Researcher: The target is a carrier domain-containing protein from Thermobifida, possibly just one domain of it: MALMNQIETLSAEILPLVAEKCEVPDEVALDTAFDSLDLDSLALVELSVQLTKKFGVEVTDDELFTAGSVARVAELLATKGAHS

The starting design is a 94-residue minibinder: SLRKKLRKYLAGFGEYTDKQQSTLLIKLAKKLPSPRQREIFIEILHELKEDIREGKLADLSEEEKEENVRVVDESMEEIEKMFEEMNAADAANN

A model of the two together, with the target as the first chain:
Amino acid sequence: MALMNQIETLSAEILPLVAEKCEVPDEVALDTAFDSLDLDSLALVELSVQLTKKFGVEVTDDELFTAGSVARVAELLATKGAHS
Amino acid sequence: SLRKKLRKYLAGFGEYTDKQQSTLLIKLAKKLPSPRQREIFIEILHELKEDIREGKLADLSEEEKEENVRVVDESMEEIEKMFEEMNAADAANN
């Protein structure tokens, strides 16, 4: 229960950051695959720096690529000890 | 276009710490697959310095502007060395 609420809260904070990098922000949902969006490797680099700053935990562009969606990134951040 | 994307990804540069600024520039540089794109990136970094000096990125004090420009200059020195190695490696594979 507490972990699922943490993941939901983190996802809500991550979603707008991903959406602002996409040409069609309304297509971005929690489970939307990043590779189905207009998110190239350069966008993931910037996202990694933004998330590292925002949550105070180290996250890399390779980890974002592997995670592949907002919800999975939230799970990754929660594992690293991130709190919203 | 590459230039438009790079300008977009650097728009928040002034809001980052020195380490985050360096990390962003180095990691972006490593993703560029061709000598032409690497040339474009160097041009964009010169533009970034001018944008910082002109106050276009963030509401920075003159001291903060000088610090941001110094981080870009130090990063550019490392990036240019890295690009020389990458360009040489690309030529060797042709």
């Amino acid at each position: 229960m507490a972990l699922m609420n943490q993941i939901e809260t983190l996802s809500a904070e991550i979603l707008p950051l991903v959406a602002e990098k996409c040409e069609v922000p309304d297509e971005v949902a929690l489970d939307t695959a990043f590779d189905s969006l207009d998110l190239d490797s350069l966008a993931l680099v910037e996202l990694s720096v933004q998330l590292t700053k925002k949550f105070g935990v180290e996250v890399t562009d390779d980890e974002l690529f592997t995670a592949g969606s907002v919800a999975r990134v939230a799970e990754l951040l929660a594992t690293k000890g991130a709190h919203s | 276009s590459l230039r438009k994307k790079l300008r977009k990804y650097l728009a928040g540069f002034g809001e980052y710490t020195d380490k985050q600024q360096s990390t962003l520039l180095i990691k972006l540089a490593k993703k560029l697959p061709s000598p032409r794109q690497r040339e474009i990136f160097i041009e964009i970094l010169h533009e970034l310095k001018e944008d910082i000096r002109e106050g276009k990125l963030a509401d920075l004090s003159e001291e903060e502007k000088e610090e941001n420009v110094r981080v870009v200059d130090e990063s550019m020195e490392e990036i240019e060395k890295m690009f020389e190695e990458m360009n040489a490696a690309d030529a060797a594979n042709n």

How does it sit on the target?

Modeller: Every structure and binding outcome here is computed, and none is measured. From the binder's first helix, K5 forms a salt bridge with target D40, and K8 hydrogen-bonds to the backbone of target E20. Binder Y9 hydrogen-bonds to target D40 and rests against L42, A43 and E46. The backbone of binder E15 hydrogen-bonds to target K53, while binder Y16, in a loop, lies against target V49 and K53.

From the binder's second helix, L24 meets target E46 and V49, and L28 covers target L42 and V45. Binder K27 and K31 both touch target V45 and pair with D61, and K31 also reaches target S41 and L42. Just beyond that helix, binder L32 touches target L42.

Researcher: How would L to I at binder position 28 change the interaction?

Modeller: It is predicted to weaken it greatly. Isoleucine keeps the contact with target L42 but loses V45. Elsewhere, binder Y9 gains a hydrogen bond to the backbone of target A43, and binder K31 trades contact with target S41 for a salt bridge with D62. Branching nearer the backbone may fit poorly in this particular design.

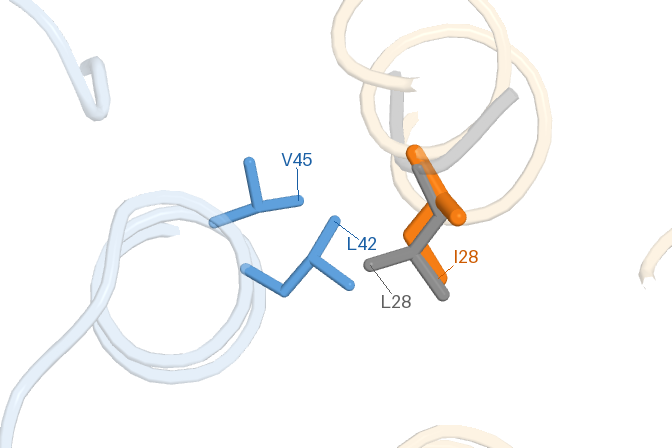
L to I at position 28 beside target L42 and V45, with the old side chain gray, the new one orange and target residues blue. The close-ups each come from a single predicted structure, whose polar contacts are dashed; some don't hold up in repeat predictions, and the text doesn't count them.

Researcher: Is binding better after Y to W at position 16?

Modeller: No, predicted binding is much worse. Tyrosine lies against target V49 and K53, whereas tryptophan cannot be placed reliably. Its larger ring may be hard to accommodate from this loop.

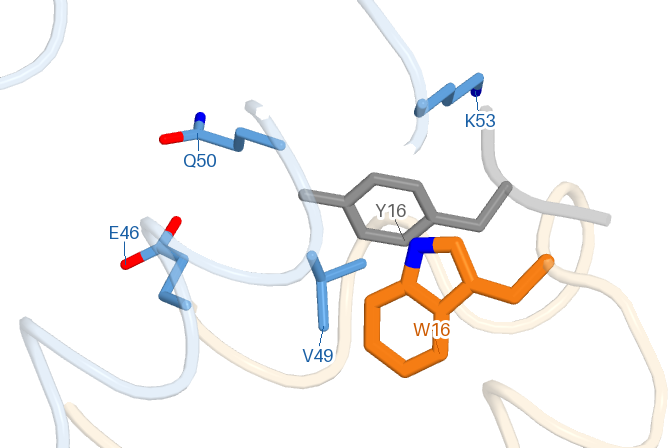
Y to W at position 16, with target E46, V49, Q50 and K53.

Researcher: Is binding preserved, improved or reduced following Y to L at position 16?

Modeller: Sharply reduced, in the prediction. Leucine still touches target V49 but no longer K53. Together with the tryptophan variant, this suggests that tyrosine's shape or hydroxyl matters more than hydrophobicity alone.

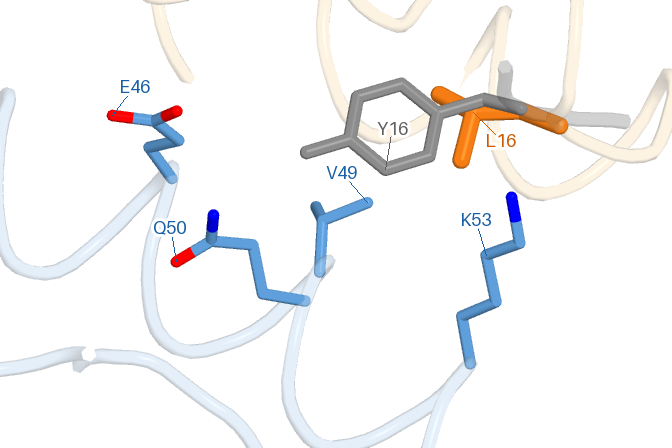
Y to L at position 16, with target E46, V49, Q50 and K53.

Researcher: Would swapping the incumbent, our best design so far, for the variant with L to Y at position 2 improve it?

Modeller: No, a large setback is predicted. Leucine in the first helix only grazes target L42, and tyrosine makes fuller contact with it. That gain doesn't explain the result.

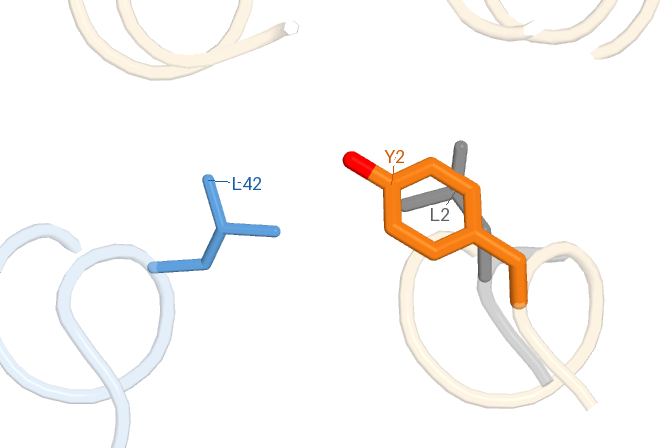
L to Y at position 2, with target L42.

Researcher: Is K to N at position 27 beneficial, detrimental or neutral?

Modeller: Beneficial for predicted binding, and this variant becomes the incumbent. Asparagine keeps the contact with target V45 and gives up lysine's salt bridge to D61. Binder K31 already pairs with that aspartate, so a second lysine may be dispensable, though the contacts don't show why replacing it helps.

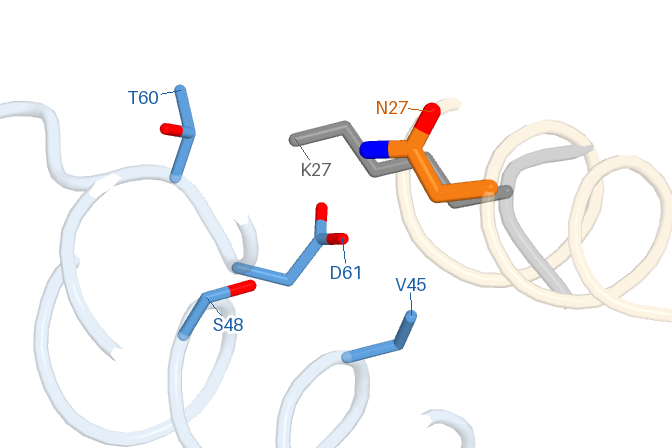
K to N at position 27, with target V45, S48, T60 and D61.

Researcher: With N27 carried forward, does Y to W at position 9 weaken or strengthen the grip?

Modeller: It greatly weakens the modelled grip. Tyrosine hydrogen-bonds to target D40 and lies along L42, A43 and E46, but tryptophan finds no dependable placement. The fused rings may be too broad for this site.

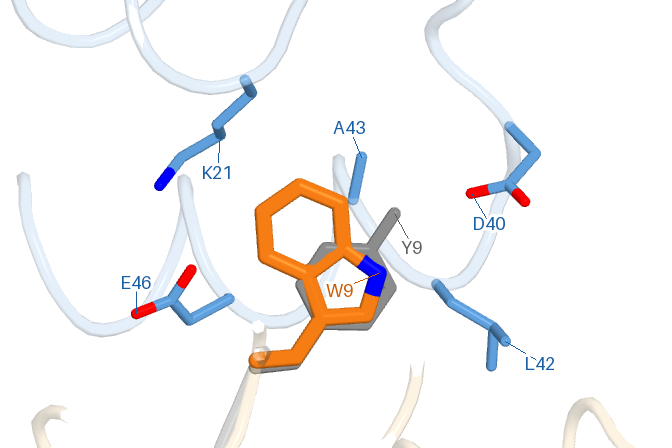
Y to W at position 9, with target K21, D40, L42, A43 and E46.

Researcher: How would L to F at position 28 change the interaction?

Modeller: It is expected to change little, so the incumbent stays. Phenylalanine covers target L42 and V45 as leucine does, and binder L24 gains contact with target V45. This hydrophobic patch seems to accept a ring without rewarding it.

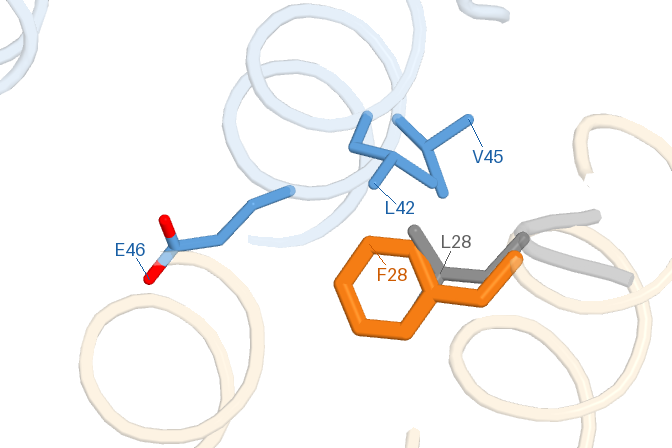
L to F at position 28, with target L42, V45 and E46.

Researcher: Is binding better after T to A at position 23?

Modeller: No, it is predicted to be worse. Threonine in the second helix brushes target V49, while alanine makes no consistent contact. That light touch may be useful, though it is thin evidence for a cause.

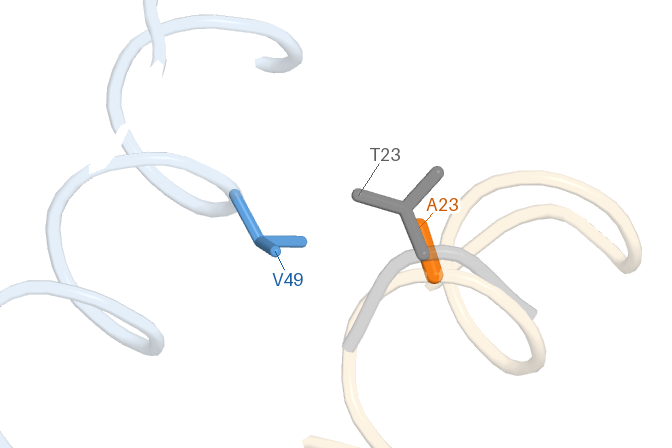
T to A at position 23, with target V49.

Researcher: Is binding preserved, improved or reduced following Y to F at position 9?

Modeller: Reduced, as modelled. The ring still meets target L42, A43 and E46, but without the hydroxyl it cannot hydrogen-bond to D40. A salt bridge appears between binder K19 and target E58 without making up the difference. Position 9 seems to benefit from a polar link to the nearby acidic residues.

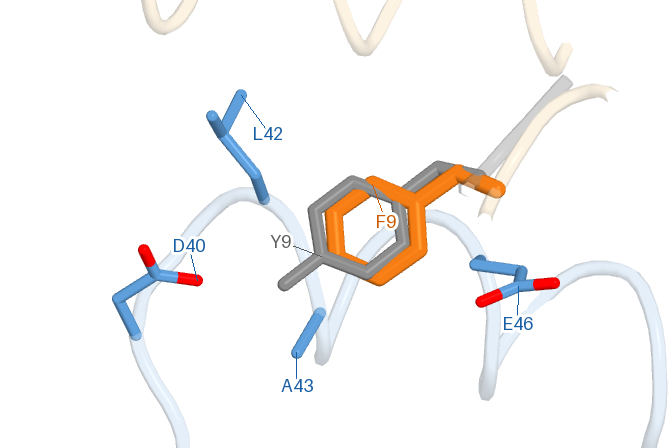
Y to F at position 9, with target D40, L42, A43 and E46.

Researcher: Would the variant with L to E at position 28 improve on the incumbent?

Modeller: No, it is a severe predicted setback. Leucine covers target L42 and V45, whereas glutamate's placement is uncertain. Burying a charge against those nonpolar side chains is probably costly.

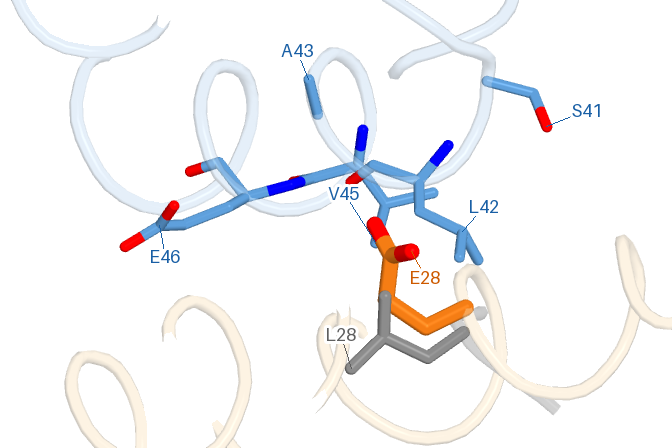
L to E at position 28, laid onto the earlier design's pose, with target S41, L42, A43, V45 and E46.

Researcher: Which label fits L to Y at position 32: beneficial, detrimental or neutral?

Modeller: Strongly detrimental, by prediction. In the incumbent this loop leucine only skims target L42, and tyrosine has no well-defined placement. So slight a contact doesn't account for so large a loss.

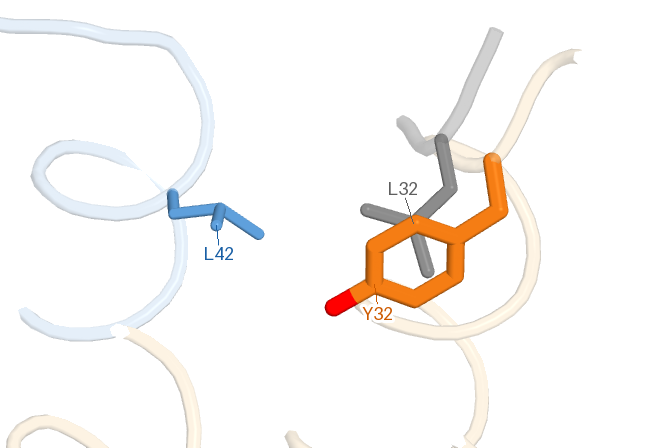
L to Y at position 32, with target L42.

Researcher: Does K to E at position 31 weaken or strengthen the grip?

Modeller: It weakens the predicted grip. In the incumbent, lysine lies along target S41, L42 and V45 and forms salt bridges with D61 and D62. Glutamate touches and hydrogen-bonds to S41 but loses the rest, and it puts a negative charge near D61. Lost packing and charge repulsion probably both contribute.

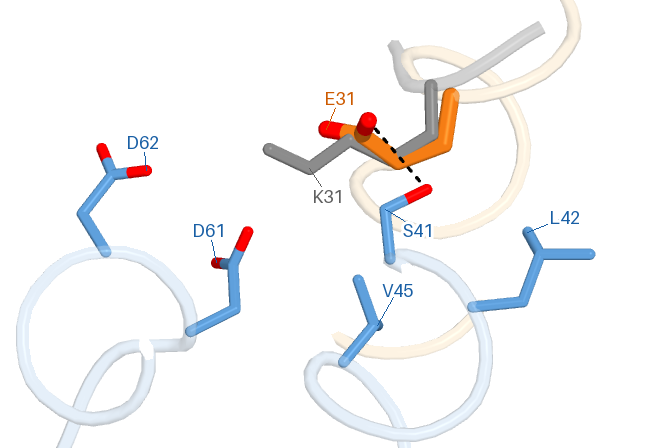
K to E at position 31, with target S41, L42, V45, D61 and D62.

Researcher: How would L to P at position 24 change the interaction?

Modeller: It is expected to weaken it severely. Leucine rests against target V49, while the proline variant gives no trustworthy arrangement. Proline lacks the backbone hydrogen-bond donor that a helix uses, so it may distort the binder's second helix.

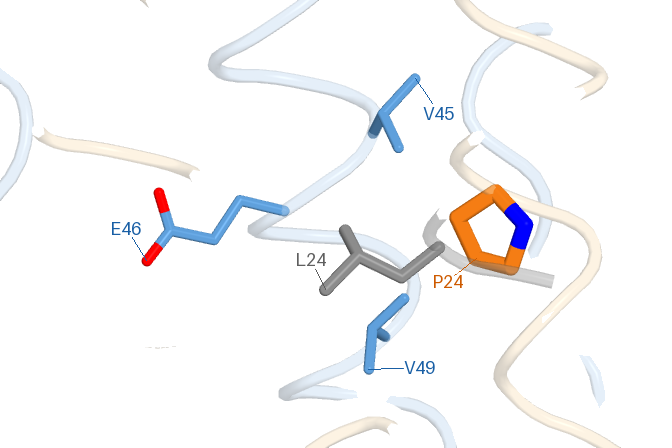
L to P at position 24, with target V45, E46 and V49.

Researcher: Is binding better after L to A at position 28?

Modeller: No, computed binding is far worse. Alanine hardly reaches target L42 and V45, which leucine covers. Binder Y9 also loses target A43, and binder K31 loses target L42, although binder K5 gains contact with it. A methyl group probably leaves this patch underfilled.

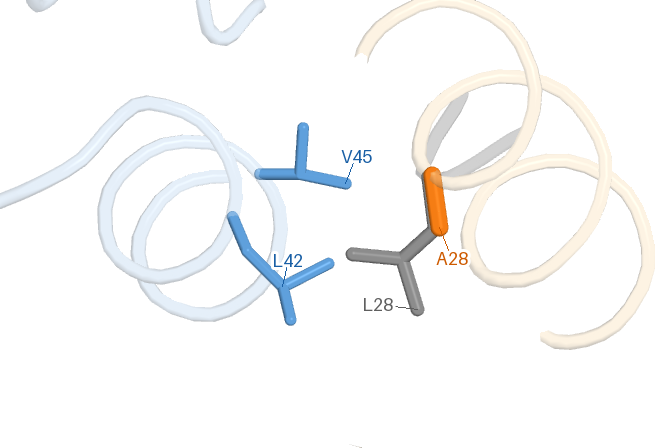
L to A at position 28, with target L42 and V45.

Researcher: Is binding preserved, improved or reduced following Y to R at position 9?

Modeller: Improved, in the prediction, making this the new incumbent. Arginine keeps contact with target L42 and A43 and replaces the hydrogen bond to D40 with a salt bridge to E46. Its long chain and charged tip plausibly supply both the packing and the polar link that phenylalanine lacks.

Other contacts shift too. Binder L6 meets target L42, binder K8 pairs with target E23, and binder Y16 hydrogen-bonds to target E46 while leaving V49 and K53. Binder L24 also leaves target V49. The gain may therefore involve more than arginine's own salt bridge.

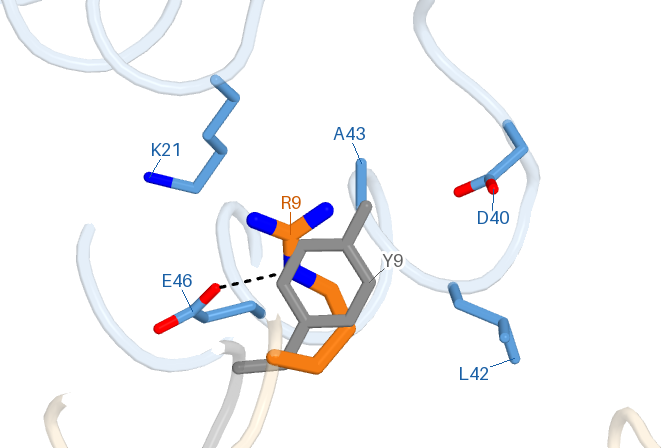
Y to R at position 9, with target K21, D40, L42, A43 and E46.

Researcher: With R9 and N27 in place, would L to I at position 28 improve on the incumbent?

Modeller: No, it is predicted to be a lateral change, so leucine stays. Isoleucine only grazes target L42 and V45, where leucine sits against both. The same substitution is very costly in the starting design, so its effect depends on the rest of the binder. Contacts elsewhere may now compensate for looser packing here.

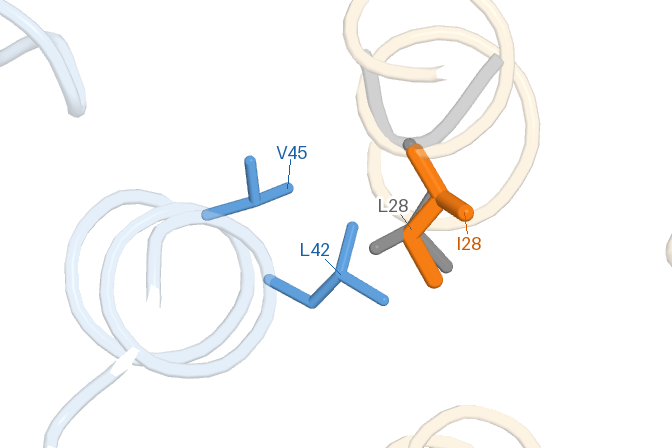
L to I at position 28 in the binder carrying R9 and N27, with target L42 and V45.

Researcher: Which design is best overall?

Modeller: The one combining K to N at position 27 with Y to R at position 9. It is predicted to bind far better than the start, with a confidently modelled interface. Its sequence is: SLRKKLRKRLAGFGEYTDKQQSTLLINLAKKLPSPRQREIFIEILHELKEDIREGKLADLSEEEKEENVRVVDESMEEIEKMFEEMNAADAANN

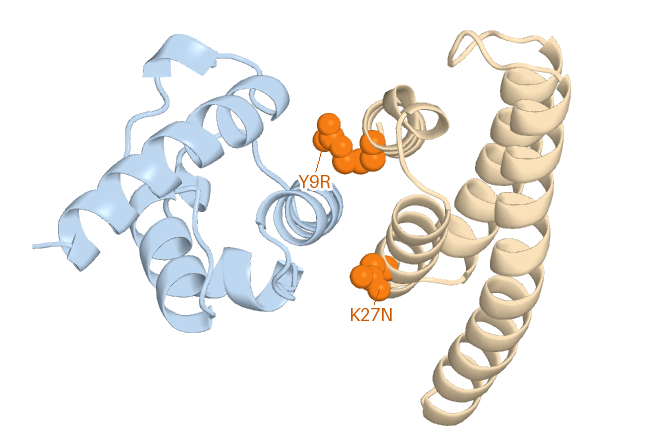
The whole final complex, with the target pale blue, the binder pale orange and the substituted side chains R9 and N27 as orange spheres.

Researcher: What does this target want from a binder?

Modeller: The predictions favor nonpolar cover over target L42 and V45, with positive side chains meeting the surrounding acids. Binder position 28 supplies that cover with leucine, or about equally with phenylalanine, while isoleucine is tolerated only in some contexts. Arginine at 9 and lysine at 31 do both jobs, touching the patch while pairing with target E46 and with D61 and D62, respectively. Binder K5 and K8 add salt bridges to target D40 and E23, though no variant tests them.

The predictions also favor tyrosine at 16, which in the final design hydrogen-bonds to target E46 and Q50, threonine at 23 against target V49, leucine at 24 against target E46, and asparagine over lysine at 27. They disfavor glutamate at 28 or 31, alanine at 23 or 28, proline at 24, phenylalanine at 9 and leucine at 16. Added bulk also fares poorly as tryptophan at 9 or 16, or as tyrosine at 2 or 32.